The target is the preprotein translocase subunit SecB from Lactococcus, or possibly one domain of it. The binding site spans several strands and their adjoining loops, mixing hydrophobic side chains with acidic and basic ones.

Target sequence: MATLKFKNYFIESFSFRENNNFDIESENLDVDFNPKAVVNIIEDADMAAVLLSCTLGDESKIDCPFTGEVSLTGIFEIEYDKSDNEDVKLANDFLSQNSITILFPYLRSFIADMTLRTNKFPAFILQPFNVVEMVKDKDSVTVRRLKK

The starting design is an 80-residue minibinder with three helices: SEEMSVEEMAKRLAKRFDEVVDEDEIEEFVELANRLLAALKALLEDAEDDDDEEDEEIIRSMMRVAGRMIMQIERRRRRN

This is the structural model for those sequences.
């Protein structure tokens, strides 16, 4: 039966920029969240790199105080029976869903810290339903395999 | 001596990462990670020669992972 183990993570890159179109008199702030994930795996190696990235905000919106981006990589061990089609499916589900759920709190924490550190805005905190929506959207997650 | 495959090196790194404790284990882990990096660099050259962009990205991602695992393990040495 397939098993997934989280090993660690690291930040790849990040950026933050105030939105020049932001109206400081806006009462309701709106910062769009647009996530993607790419799972890179070497076939038979039992190790996967899960790249979780997102963009924040839309500079065309007057109620959007900033734009930004964050990218991080999670390191995972994934064990499964490659000759068992059911186990392969389970491993793929773990890599495309469970891995992202494991990484999401780290992304949330980093975004909150990044925005708080600017000393310009309250910390921006991603909501729990953001991860549920992401893992349901097949276009948000891509799995890539190296067979060499 | 047999040449260890990229797959076997990566598998051993993943399993050992949580278990490394003493200086000898750290040195063995770092040596294995550097061997994996060298093998991945060779695979990257082949992928670049074939213009296989997807394989290039996978290989580069794994190289970053191996490098970061070394750095994270080296931090354990300083704490011990």
């Amino acid at each position: 039966m397939a098993t997934l183990k989280f090993k660690n993570y690291f930040i790849e890159s990040f950026s933050f920029r105030e939105n020049n179109n932001f109206d400081i008199e806006s009462e309701n702030l709106d910062v769009d969240f647009n996530p993607k994930a790419v799972v890179n795996i070497i076939e038979d190696a039992d190790m996967a790199a899960v790249l979780l990235s997102c963009t924040l905000g839309d500079e065309s919106k007057i109620d959007c105080p900033f734009t930004g981006e964050v990218s991080l990589t999670g390191i995972f061990e994934i064990e499964y029976d490659k000759s068992d089609n059911e186990d392969v499916k389970l491993a793929n589900d773990f890599l495309s869903q469970n891995s992202i759920t494991i990484l999401f709190p780290y992304l949330r924490s980093f975004i909150a810290d990044m925005t708080l550190r600017t000393n310009k805005f309250p910390a921006f905190i991603l909501q729990p339903f953001n991860v549920v929506e992401m893992v349901k959207d097949k276009d948000s997650v891509t799995v890539r395999r190296l067979k060499k | 001596s047999e040449e260890m495959s990229v797959e076997e090196m990566a598998k051993r790194l993943a399993k050992r990462f949580d278990e490394v404790v003493d200086e000898d284990e750290i040195e063995e882990f770092v040596e294995l990670a550097n061997r994996l990096l060298a093998a991945l660099k060779a695979l990257l050259e082949d992928a670049e020669d074939d213009d296989d962009e997807e394989d290039e990205e996978i290989i580069r991602s794994m190289m970053r992972v191996a490098g970061r695992m070394i750095m994270q393990i080296e931090r354990r040495r300083r704490r011990n």

Binder helix 1 lies against target K7, M47 and the acidic D46, E77 and E79. Helix 3 covers target F10, I42, I75 and L146 and reaches R144. All structures and binding changes here come from a computational model, and none has been measured. Each candidate is built on the best design so far, the baseline, and compared with it.

Does E7→A leave predicted binding unchanged?

Result: No, it goes up, and this becomes the baseline. In helix 1, the glutamate rests against target I42, D44 and A45, while alanine keeps only D44 and A45. Removing a negative charge beside the acidic D44 probably outweighs the lost contact.

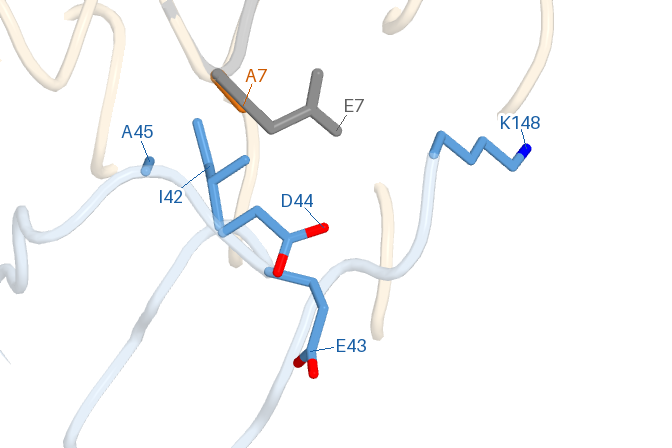
E7→A near target I42, D44 and A45, with the old side chain gray, the new one orange and target residues blue. The close-ups each come from a single predicted structure, whose polar contacts are dashed; only those that persist from model to model count as bonds in the text.

Could M62→P + R64→F + M69→E give the binder a tighter hold?

Result: No, the predicted hold is far looser, so the baseline stays. Before these helix 3 mutations, M62 sits against target I42 and its neighbors, R64 forms a salt bridge with target E12, and M69 touches target M47 and I75. The candidate cannot be placed reliably, so its contacts are unknown. A helix-breaking proline, a lost salt bridge and a charge facing hydrophobic surface could each contribute.

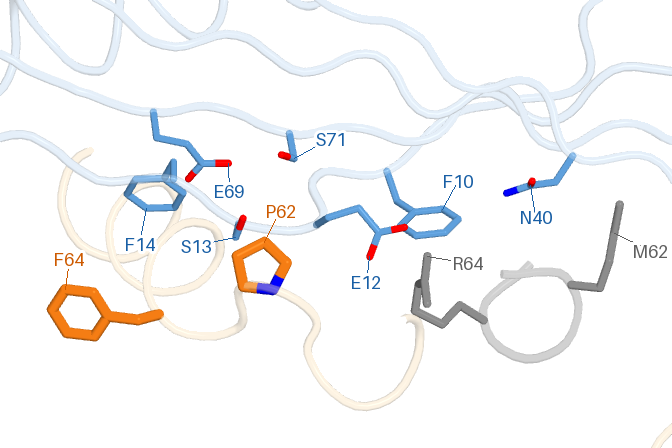
M62→P and R64→F, overlaid on the earlier design's pose, near target F10, E12 and N40.

Is the E57→R candidate an improvement over the baseline?

Result: No, it is a predicted step backward and is dropped. The helix 3 glutamate pairs with target R144. Arginine still touches that residue but puts positive charge against positive charge, a likely reason for the loss.

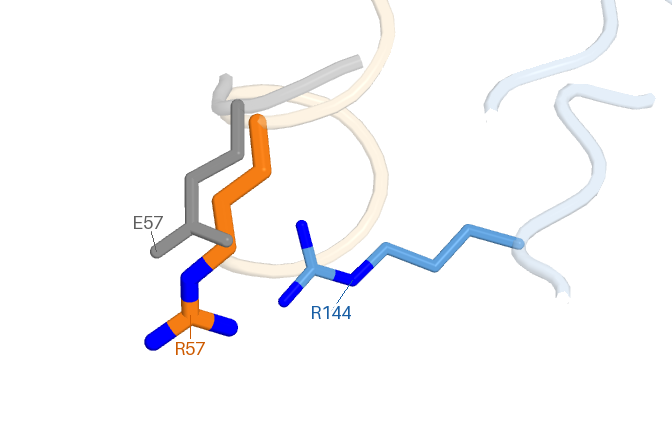
E57→R beside target R144.

Does A14→V leave binding where it is?

Result: No, computed binding goes up, and the mutation is kept. This helix 1 alanine contacts target M47 and E77, and its backbone hydrogen-bonds to target K7. Valine preserves all of that and adds packing against target K7 and D46, suggesting that it fills spare room.

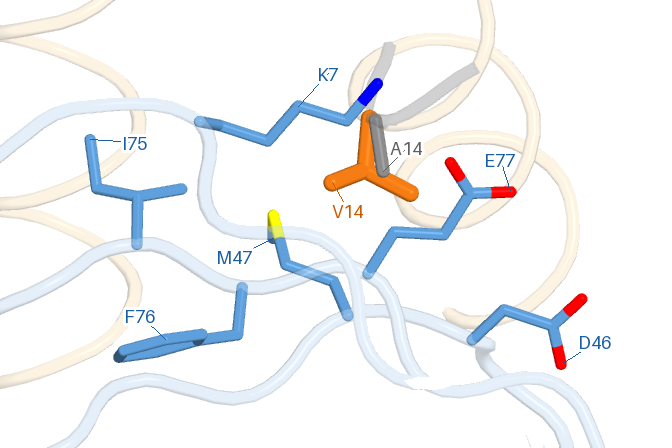
A14→V among target K7, D46, M47 and E77.

Could I58→W tighten the hold on the target?

Result: No, the modelled hold is much looser, and isoleucine stays. From helix 3, I58 nestles among target N40, R144, R145 and L146. Tryptophan touches just I42 and L146 on the target, and contacts along helix 1 shift too. The large ring seems to fit poorly enough to disturb the binder's seating.

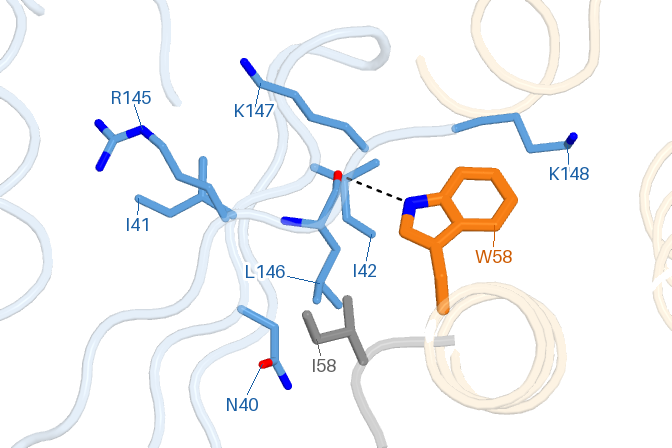
I58→W near target N40, I42, R145 and L146.

Is A7→R + K15→R + R68→H an improvement over the baseline?

Result: Yes, a predicted improvement, and all three mutations carry forward. Binder R7 keeps alanine's contacts and adds hydrogen bonds to the target backbone at E43, L146 and K148. R15 retains lysine's salt bridges to target E77 and E79, gaining another to D46 and a backbone hydrogen bond to K7. In helix 3, H68 stays against target F10, now also touching I75 and hydrogen-bonding to N8. Each change looks plausible, but none is tested alone, so the credit cannot be divided.

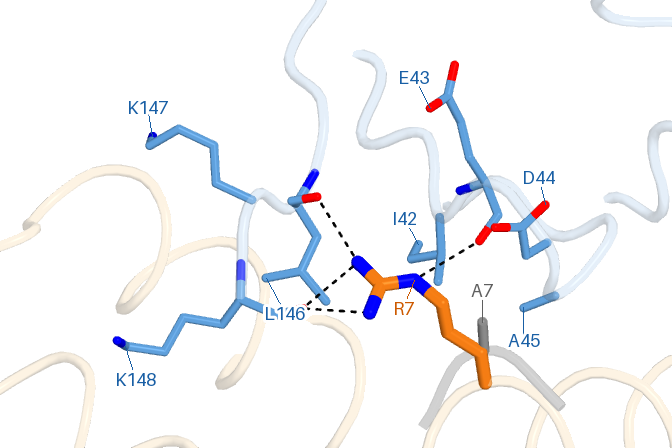
A7→R near target E43, D44, A45, L146 and K148.

Does V6→A leave binding unchanged?

Result: Yes, predicted binding is about the same, and the baseline stands. V6, in helix 1, touches target I42 in the starting design but has no lasting contact in this baseline. Neither does alanine, so there is apparently little to lose.

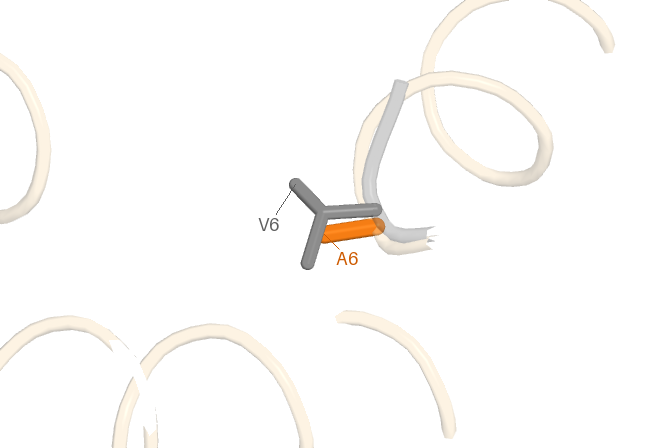
V6→A, with no target residue close enough to draw.

Could D18→P give the binder a firmer grip?

Result: No, the computed grip stays similar, and aspartate remains. In the loop after helix 1, D18 makes a salt bridge with target K7, which proline only grazes. Binder F17 gains a backbone hydrogen bond to that same lysine, which may compensate.

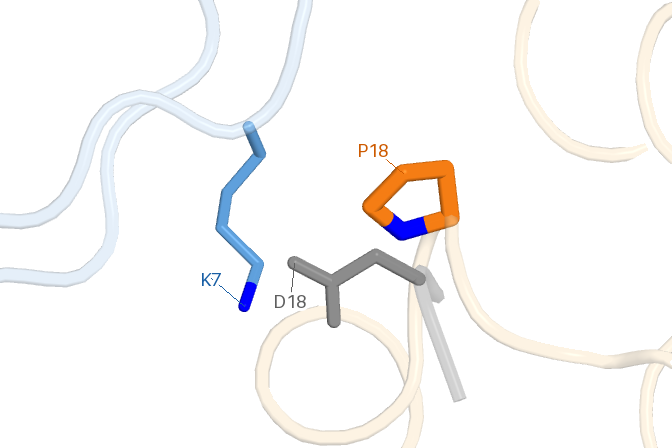
D18→P beside target K7.

Is the D49→A candidate a step up from the baseline?

Result: No, it is predicted to be on par and is set aside. Neither side chain at this helix 2 position keeps contact with the target, which fits the lack of effect.

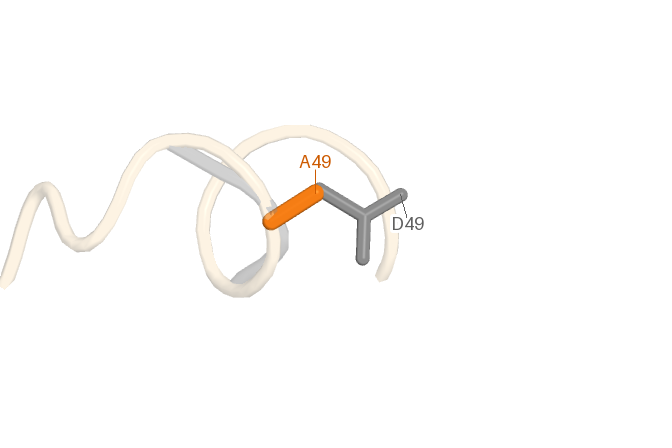
D49→A, with no target residue within drawing range.

Does F17→L + D49→A + Q72→V leave binding as it is?

Result: Yes, modelled binding is essentially unchanged, and the baseline stays. In helix 1, F17 leans on target K7, whereas leucine only brushes K7, N8 and I75. Binder position 49 stays off the interface, and position 72 skims target N8 either way. Binder V14 gains contact with target I75 while losing its E77 contact and K7 hydrogen bond, so the shifts may roughly cancel.

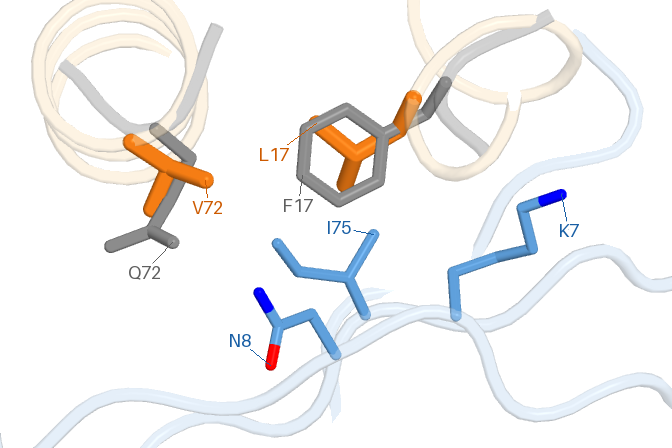
F17→L and Q72→V near target K7, N8 and I75.

Could V65→T give a tighter hold?

Result: No, the predicted hold is looser, so valine stays. V65, in helix 3, sits on the hydrophobic patch formed by target F10, M47 and I75. Threonine is similar in shape but loses the F10 contact. Its hydroxyl is probably costly to bury among nonpolar side chains.

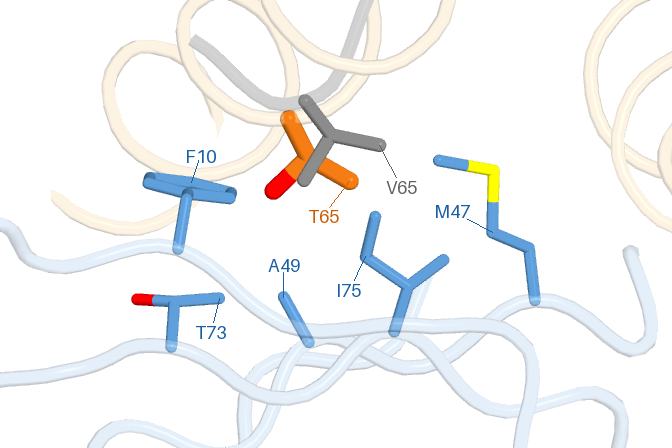
V65→T against target F10, M47 and I75.

Is Q72→V on its own an improvement?

Result: No, it is computed to be on par and is not kept. Both glutamine and valine make only glancing contact with target N8 from helix 3. The hydrogen bond Q72 makes in the starting design is already absent from this baseline.

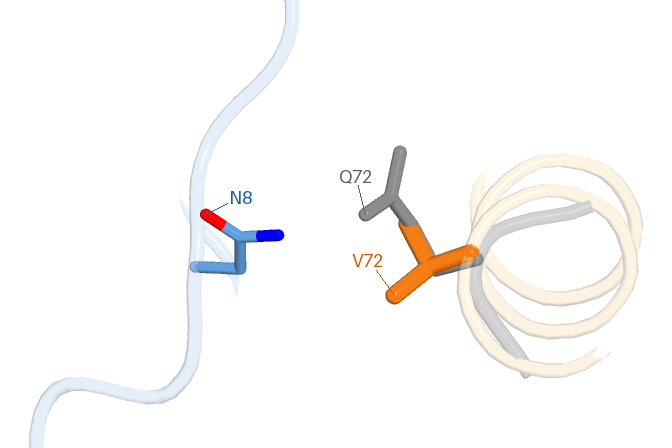
Q72→V beside target N8.

Does E31→G leave binding unchanged?

Result: Yes, the prediction hardly moves, and the baseline holds. This helix 2 position has no persistent target contact before or after. Glycine can destabilize a helix, but no such cost shows in predicted binding.

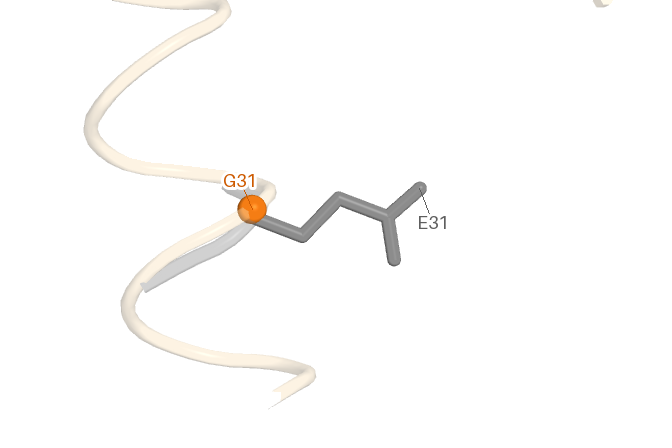
E31→G, with no target residue near enough to show.

Could A47→F + E57→D + G67→R strengthen the hold?

Result: No, the expected hold stays similar, and none is adopted. In helix 2, phenylalanine touches target K148 just as alanine does. In helix 3, aspartate preserves the salt bridge to target R144, and position 67 finds no stable partner either way. Binder D46 and D50 lose their contacts with target K148 at no evident net cost.

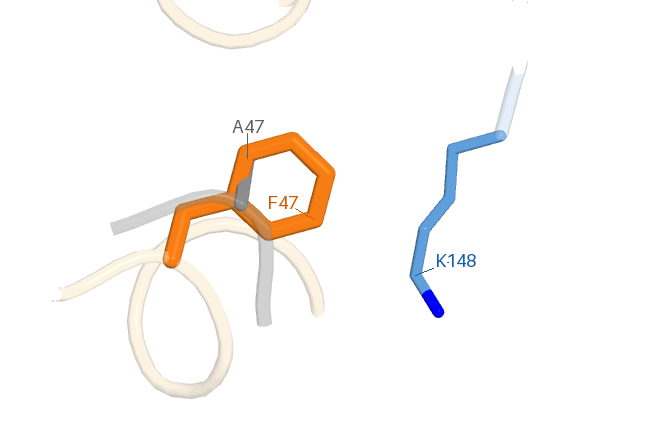
A47→F beside target K148.

Does the L43→V candidate improve on the baseline?

Result: No, it is predicted to be level, so leucine remains. The smaller valine still reaches target K148 from helix 2, apparently doing the same job.

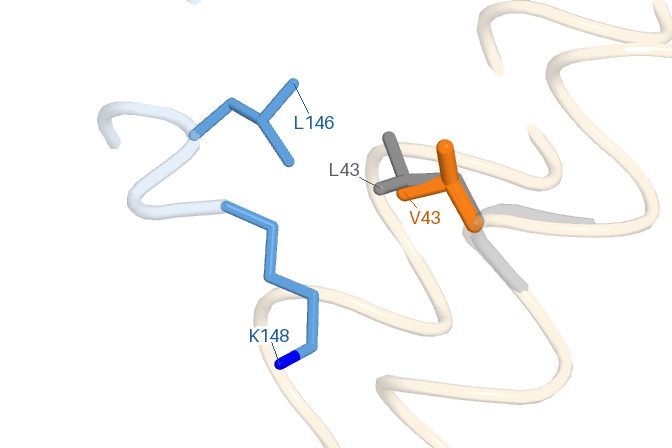
L43→V near target L146 and K148.

Does F17→E + D52→E + E57→Q leave binding unchanged?

Result: No, predicted binding falls sharply, and the candidate is discarded. Binder E17 scarcely reaches target K7, where phenylalanine makes steady contact. Loop position 52 switches its salt bridge from target K147 to K148, and Q57 offers target R144 a hydrogen bond in place of a salt bridge. Losing that charge pair would fit the E57→R outcome, but a new charge at position 17 could matter too, and the effects cannot be separated.

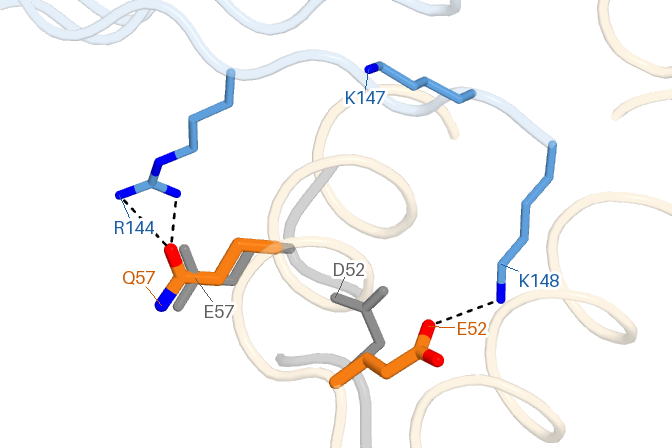
E57→Q and D52→E near target R144, K147 and K148.

Could I58→Q give the binder a tighter hold?

Result: No, the computed hold is far looser, and the baseline stays. Glutamine keeps contact with target R144 but loses N40, R145 and L146. Taken with the tryptophan result, this suggests that the spot needs both the compact shape and the hydrophobicity of isoleucine.

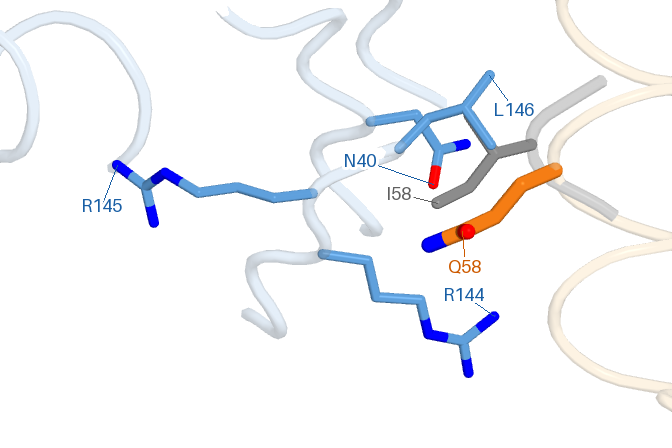
I58→Q among target N40, R144, R145 and L146.

Is the R64→Q candidate an improvement over the baseline?

Result: No, it is modelled as on par, and arginine stays. Both side chains lie against target F10 and E12, with glutamine replacing the E12 salt bridge by a hydrogen bond. A neutral polar partner seems to be enough here.

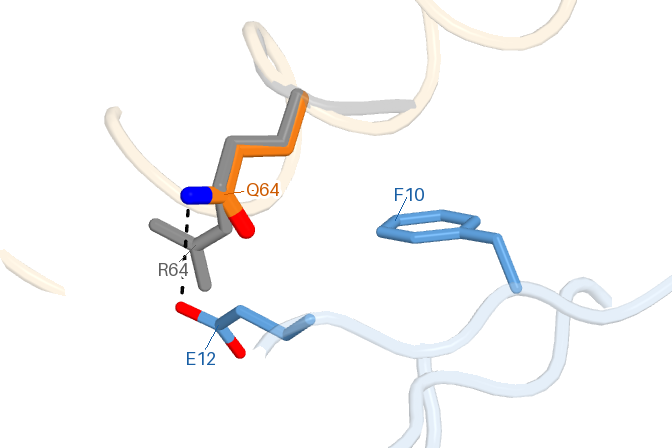
R64→Q beside target F10 and E12.

The best design carries E7→R (by way of alanine) + A14→V + K15→R + R68→H and is predicted to bind far better than the start, with a confidently modelled interface.

Its sequence: SEEMSVREMAKRLVRRFDEVVDEDEIEEFVELANRLLAALKALLEDAEDDDDEEDEEIIRSMMRVAGHMIMQIERRRRRN

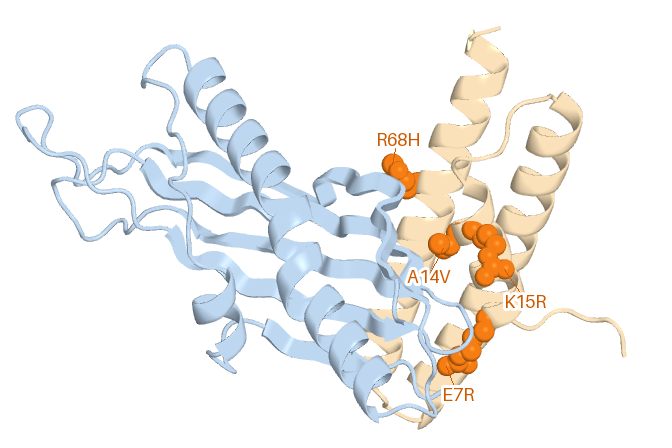
The final complex, with the target pale blue, the binder pale orange and side chains that differ from the start as orange spheres.

So what does this target want from a binder? The predictions favor compact hydrophobic side chains on helix 3: isoleucine at 58, against target N40 and R144 to L146, and valine at 65, on target F10, M47 and I75. They also favor an acid at 57 opposite target R144, where either glutamate or aspartate appears to serve.

On helix 1, they favor valine over alanine at 14 and disfavor glutamate at 7. Arginines at 7 and 15, facing the target's acidic residues and loop backbone, are favored as a set with histidine at 68. Binder positions 6, 18, 31, 43, 49, 64 and 72 each tolerate the single mutation tried.

The changes predicted to hurt are a bulky or polar residue at 58, a hydroxyl at 65 and a positive charge at 57. The combinations M62→P + R64→F + M69→E and F17→E + D52→E + E57→Q are also best avoided, though neither predicted loss can be pinned on one mutation.